# A helical minibinder against a bacteriophage minor capsid protein

The target, a bacteriophage minor capsid protein: MIEQPLKNYIKNALDNDMYYTINYSSVNDNIVTVYSESGERPSSYKGVLVKPNYQVLIKSSNFEKAYNVADKIYNLLHQLQDIIMRVQLEDRELNFKVYSIEALHLPARLGVDEDKIMSYSINFQAYIKEIKHVQE

The starting binder, 78 residues long: DDEDEEVERVFDAAIDFVAKNRLIPIFDVLQEAERAMAEARGRLSPEERRRQFRRHTRTIFRLIRAALRAKRRRRRAQ

The predicted pose of the binder on its target:
Amino acid sequence: MIEQPLKNYIKNALDNDMYYTINYSSVNDNIVTVYSESGERPSSYKGVLVKPNYQVLIKSSNFEKAYNVADKIYNLLHQLQDIIMRVQLEDRELNFKVYSIEALHLPARLGVDEDKIMSYSINFQAYIKEIKHVQE
Amino acid sequence: DDEDEEVERVFDAAIDFVAKNRLIPIFDVLQEAERAMAEARGRLSPEERRRQFRRHTRTIFRLIRAALRAKRRRRRAQ
Repeated sequence: MIEQPLKNYIKNALDNDMYYTINYSSVNDNIVTVYSESGERPSSYKGVLVKPNYQVLIKSSNFEKAYNVADKIYNLLHQLQDIIMRVQLEDRELNFKVYSIEALHLPARLGVDEDKIMSYSINFQAYIKEIKHVQE
Repeated sequence: DDEDEEVERVFDAAIDFVAKNRLIPIFDVLQEAERAMAEARGRLSPEERRRQFRRHTRTIFRLIRAALRAKRRRRRAQ
């Protein structure tokens, strides 16, 4: 839903040399991935409030970088309010009002894998509503 | 239809009001009410849908007032 603009928001704010992806990863080191979690049932009403969940996963063989990036993402997104995010689809653009994003926990250290890559995870919940594109 | 548009307008205004006043827990109440109405829509007559809408609206406004009073009390106590 908003994983694309959410990833772009993080990338632009941190302005570092990490890779940024959504919903998959082709690399295992120095990467931030935004995963969308299970979706909500659609409504027959238009322009409704939805409450999607996202996981941000941070991986780096530089353990200090992994920690610092996770901390920065937590502080960037926790209690973020009143922002518009655009989702570019193949044939159209969707606009979402992001009323609030809240972290569901402090950054969680998942540990080091067999390739000596540290992982951190943060789950976020967003309150968003699709808005119409206004043209003049 | 006109009834659906009215429901959508009322929820839109309520969402904006709750957001402006930073009453984040009320978002869950708004979402639950909208989902209940959407889920029941095919089972209810137009009159029953109007009664349901009025019940949700009354409950939402009451909860918003209570939340605003609680928020003002916390600020005074600090």

The site combined a target loop carrying Tyr45, Val48, Leu49 and Lys51 with strands bearing Tyr99, Tyr127 and Lys129. The binder met it with helices 1 and 2 and their connecting loop. All structures and binding effects described here were predicted by computation, not observed in experiments.

Each trial made one change to the best design so far, and only improvements were carried forward.

## Around the target's Tyr45 loop

Trial 1, E34D, gave about the same predicted affinity as the starting design. In helix 2, Glu34 had hydrogen-bonded to target Ser43 and rested against Tyr45 and Val48. In a shifted pose, the shorter aspartate kept Val48 and reached the target's Leu49 backbone and Lys129, while helix 1 left Tyr45. These gains and losses may have cancelled.

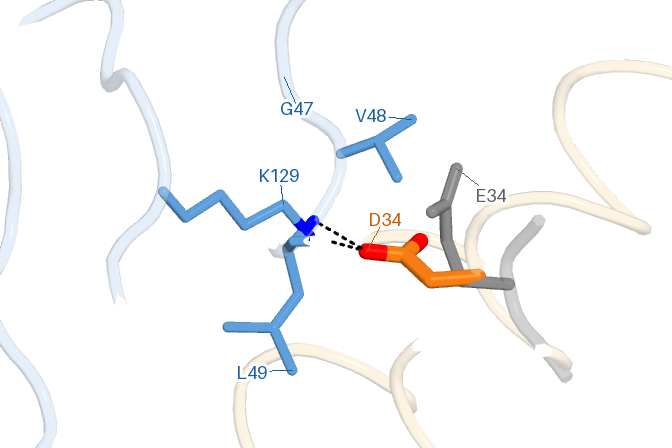
E34D, with the old binder laid onto the new pose: old side chain gray, new one orange, and target Gly47, Val48, Leu49 and Lys129 blue. Here and below, any dashes link polar atoms that lie close in one sampled model; some don't hold up in repeat predictions, and the text doesn't count them.

In trial 2, the predicted outcome of E8K was essentially unchanged binding. Glu8, in helix 1, had touched target Tyr45 and Lys46 and hydrogen-bonded to the latter's backbone. Lysine found no lasting partner, but the binder shifted and its Asp16 paired with target Lys97, perhaps compensating.

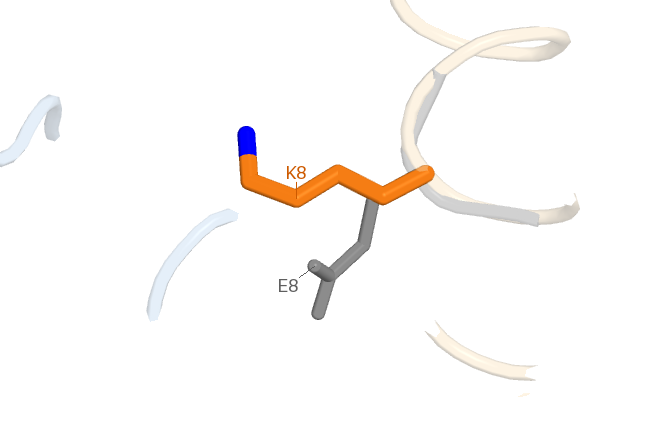
E8K, with the old binder laid onto the new pose and no target residue close enough to draw.

Applied in trial 3, R35L was predicted to benefit binding. Arg35, in helix 2, had formed a salt bridge with target Glu40 and a hydrogen bond to the Leu49 backbone; leucine instead lay against target Tyr45. The pose shifted: helix 1 released Tyr45, and its Asp16 met target Lys97 and Tyr99. A nonpolar side chain suits an aromatic neighbour, though the wider rearrangement may have mattered as much. R35L was carried forward.

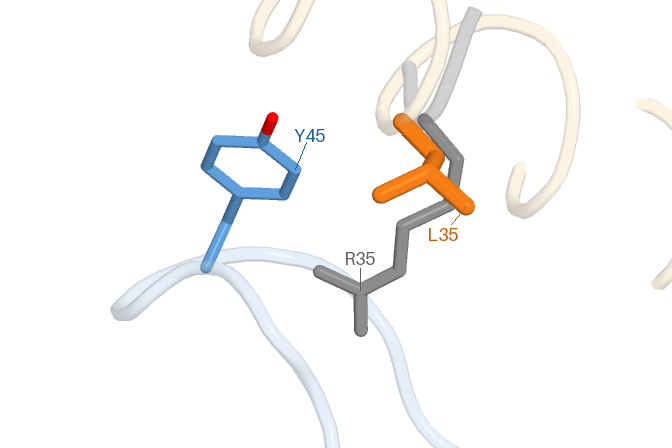
R35L beside target Tyr45, with the old binder laid onto the new pose.

## The binder's helices and connecting loop

Trial 4 evaluated D16Y, and this binder was predicted to bind more weakly than the best design so far. Binder Asp16 had paired with target Lys97 and touched Tyr99, despite sitting near the like-charged Asp82. Tyrosine only leaned on Asp82, and salt bridges from binder Asp12 and Arg22 also disappeared. Losing charge pairs probably outweighed any relief from repulsion.

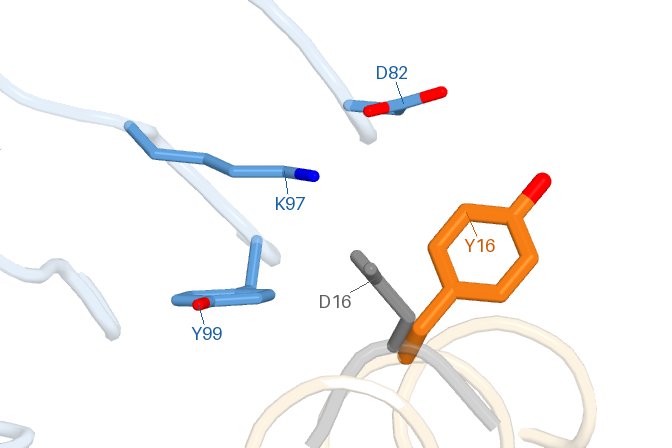
D16Y with target Asp82, Lys97 and Tyr99.

Variant P46L, in trial 5, showed no clear change in computed affinity. Neither proline nor leucine at this helix 3 position made sustained contact with the target. Binder Asp16 lost its packing against target Tyr99, apparently at little cost.

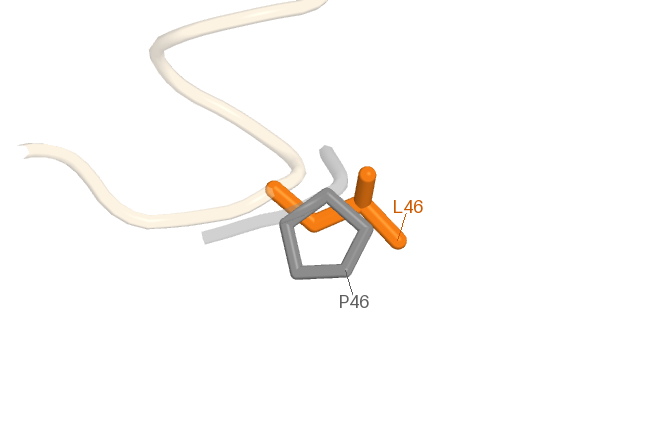
P46L, with no target residue near enough to draw.

For E39R, in trial 6, the modelled outcome was much the same engagement of the target. Both glutamate and arginine at this helix 2 position rested on target Tyr45, suggesting that the contact depended little on charge.

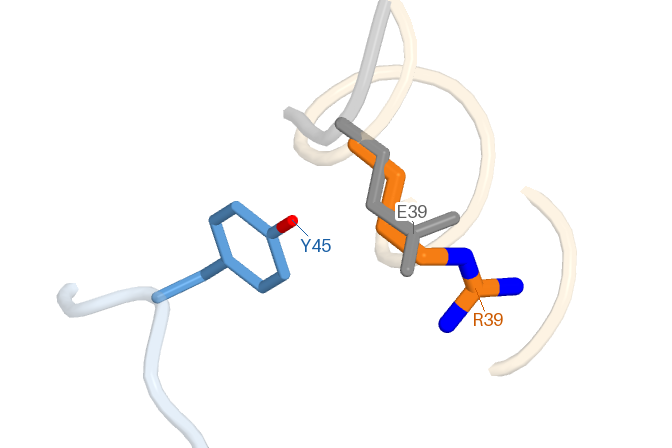
E39R beside target Tyr45.

In trial 7, R22T was predicted to be detrimental to binding. From the binder's connecting loop, Arg22 had lain along target Gln79 and formed a salt bridge with Glu102. Threonine only grazed Gln79 and Gln81, probably lacking both the reach and the charge to replace it.

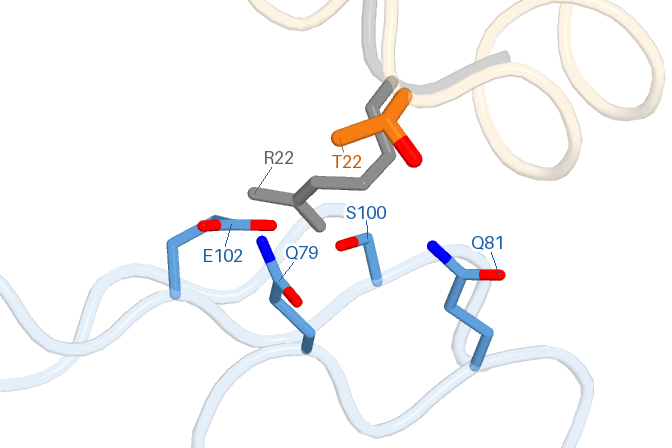
R22T with target Gln79, Gln81, Ser100 and Glu102.

## The hydrophobic patch and its polar border

Trial 8 evaluated D28F, which was expected to bind far more weakly than the best design so far. Asp28, in helix 2, had formed a salt bridge with target Lys51. Phenylalanine scarcely met that lysine, so the change seemingly gave up a charge pair without gaining useful packing.

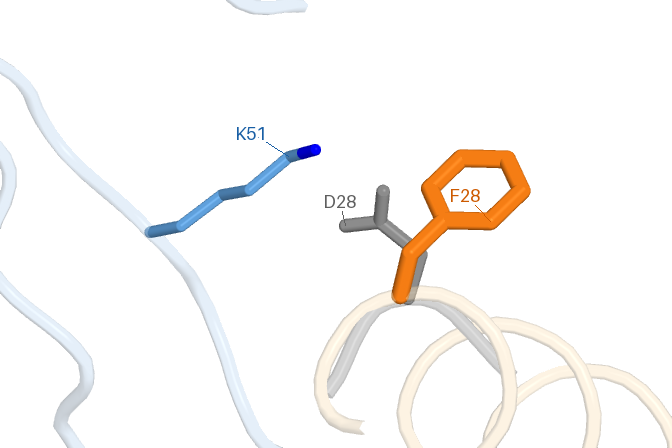
D28F beside target Lys51.

Variant F27D, in trial 9, suffered a large loss in predicted affinity. Phe27, in helix 2, had nestled against target Leu49, Tyr99, Ser100 and Tyr127. With aspartate, the binder could not be placed reliably, so its new contacts were unknown. A small, charged group was probably a poor substitute for a ring on this largely hydrophobic patch.

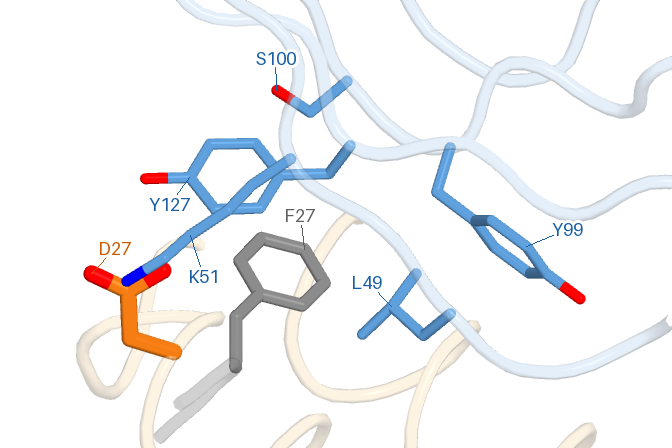
F27D laid onto the earlier design's pose, with target Leu49, Lys51, Tyr99, Ser100 and Tyr127.

The computed outcome of D12L, in trial 10, was a large loss of binding. Asp12, in helix 1, had formed a salt bridge with target Lys129; leucine touched the lysine but could not balance its charge. Binder Phe27 also lost contact with target Ser100, and binder Gln31 its hydrogen bond to the target's Leu49 backbone. The charge pair may therefore have helped seat both helices.

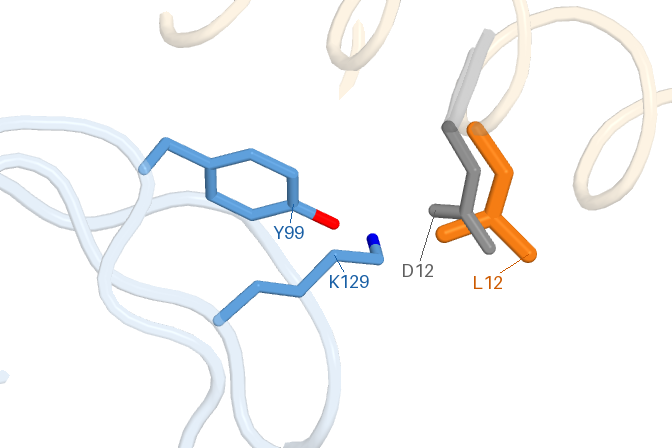
D12L with target Tyr99 and Lys129.

Applied in trial 11, R22Q was predicted to weaken binding. Glutamine in the binder's loop hydrogen-bonded to target Gln79, where arginine had packed, but the salt bridge to Glu102 was gone. A neutral polar contact appeared insufficient to replace it.

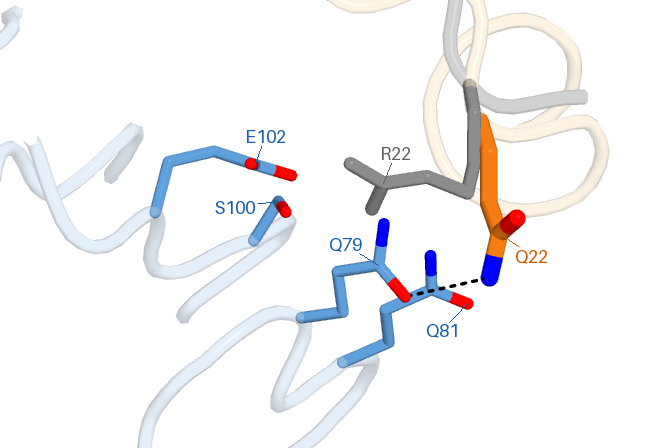
R22Q with target Gln79, Gln81, Ser100 and Glu102.

Trial 12 tested E34L, and modelled binding fell far below that of the best design so far. In the pose adopted after R35L, binder Glu34 touched target Val48, hydrogen-bonded to the Leu49 backbone and paired with Lys129. Leucine kept only the Val48 contact. One or both polar interactions probably mattered, although this trial could not separate them.

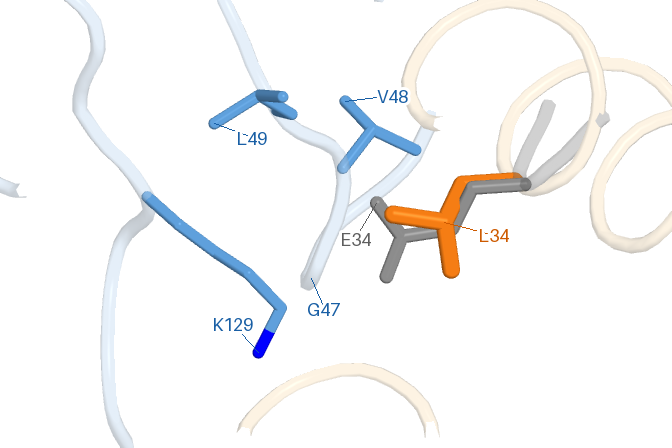
E34L with target Gly47, Val48, Leu49 and Lys129.

Variant D28R, in trial 13, lost predicted affinity. It put a positive charge beside target Lys51, where binder Asp28 had supplied a negative one. Together with D28F, this pointed to a preference for an acid, though the contacts did not explain why arginine cost less than phenylalanine.

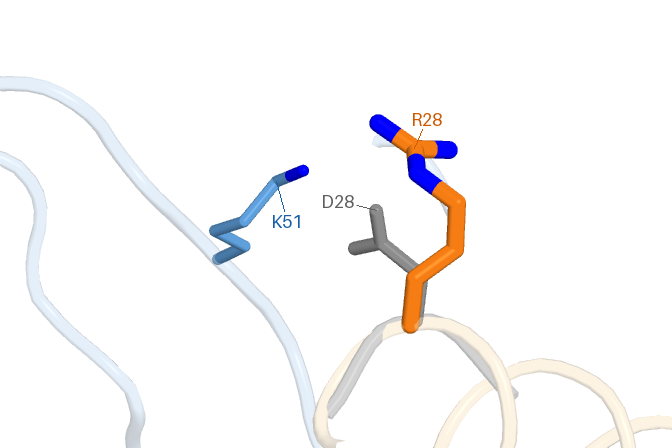
D28R beside target Lys51.

In trial 14, the predicted outcome of R22S was a loss of binding. Serine merely brushed target Gln81, giving up arginine's contacts with Gln79 and Glu102, and binder Asp16 slipped off target Tyr99. Threonine, glutamine and serine had all removed the Glu102 salt bridge, making that the likeliest common cause.

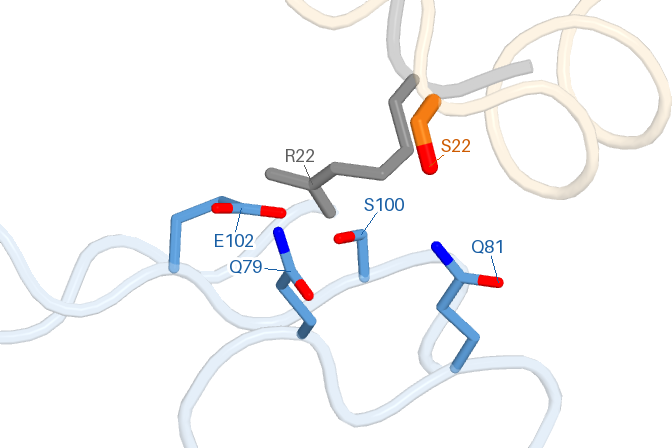
R22S with target Gln79, Gln81, Ser100 and Glu102.

## The Tyr99 face and the periphery

Applied in trial 15, I15L was predicted to improve binding. In helix 1, both isoleucine and leucine sat against target Leu49 and Tyr99, while binder Asp16 lost its Tyr99 contact. Leucine branches farther from the backbone and may have fitted the patch better, but the contacts alone did not explain the gain. I15L joined R35L in the best design so far.

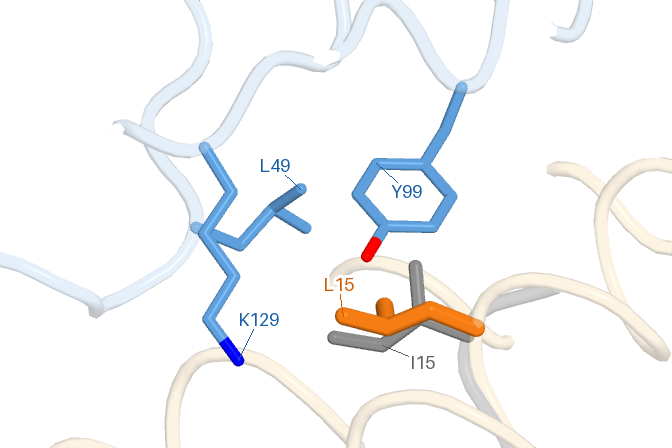
I15L with target Leu49, Tyr99 and Lys129.

Trial 16 evaluated R50Q, which was expected to bind about as strongly as the best design so far. Neither arginine nor glutamine at this helix 3 position engaged the target consistently, so there was probably little to lose.

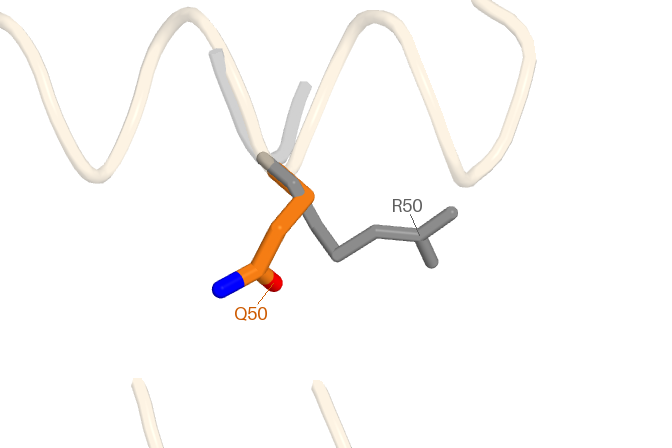
R50Q, with no target residue near enough to draw.

Variant A19G, in trial 17, left computed affinity about level. Ala19, in helix 1, had touched target Tyr99 and made a backbone hydrogen bond to Gln81; glycine only skimmed both. Binder Lys20 gained a salt bridge with target Asp82, and binder Asp16 returned to target Tyr99, possibly making up the difference.

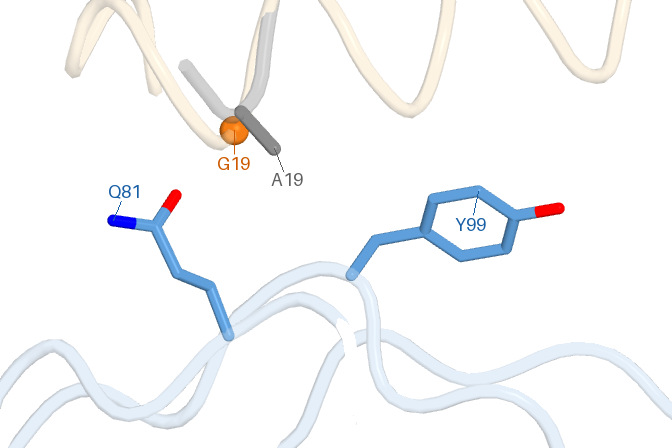
A19G with target Gln81 and Tyr99.

Trial 18 repeated E39R, now alongside I15L, and the predicted outcome was again no appreciable change. As before, the binder's arginine lay against target Tyr45, just as glutamate had.

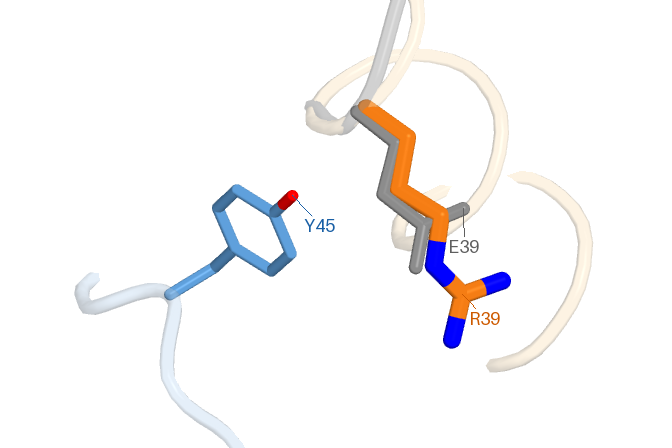
E39R beside target Tyr45.

In trial 19, E34Q was predicted to be roughly neutral for binding. The binder's glutamine lost the salt bridge to target Lys129 but kept the Val48 contact and the Leu49 backbone hydrogen bond, and added one to the Gly47 backbone. Aspartate had also reached Leu49, whereas leucine could not bond to it, so hydrogen bonding to this loop seemed more important than charge.

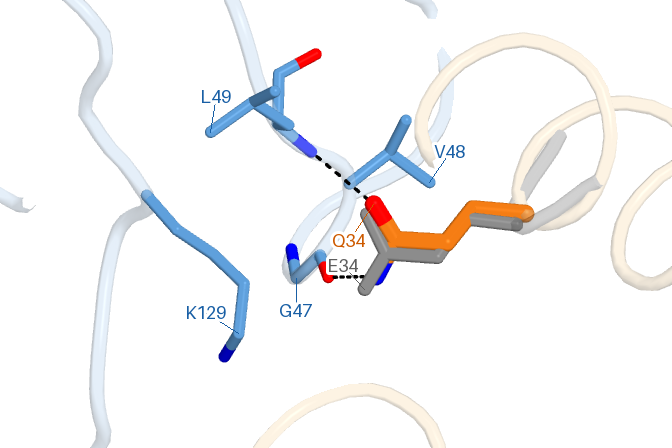
E34Q with target Gly47, Val48, Leu49 and Lys129.

## The whole interface

The best design overall carried I15L and R35L, and its predicted binding was far better than that of the starting design.

Its sequence: DDEDEEVERVFDAALDFVAKNRLIPIFDVLQEAELAMAEARGRLSPEERRRQFRRHTRTIFRLIRAALRAKRRRRRAQ

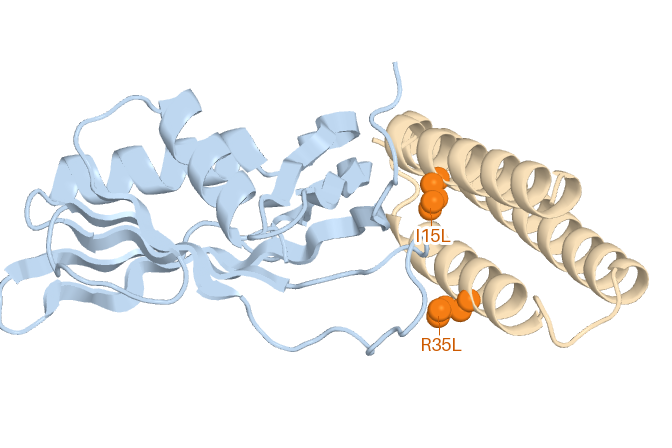
The final complex, with the target pale blue, the binder pale orange and the side chains changed by I15L and R35L as orange spheres.

The predictions favored a hydrophobic centre, with the binder's aromatic Phe27 and aliphatic Leu15 covering target Leu49 and Tyr99. They also preferred leucine to arginine at binder position 35, which ended up against target Val48.

Around that centre, they favored complementary charges: acids at binder positions 12, 16 and 28 facing target Lys129, Lys97 and Lys51, respectively, and arginine at 22 reaching target Glu102. Binder position 34 appeared to need a side chain able to hydrogen-bond to the target's loop backbone, such as glutamate or glutamine. Binder positions 8, 19, 39, 46 and 50 tolerated the changes tried.

The changes to avoid in the binder, according to these predictions, were putting an acid in place of Phe27, replacing Arg22 with a shorter neutral residue, reversing the charge at 28, and trading the polar side chains at 12, 16, 28 or 34 for hydrophobic or aromatic ones.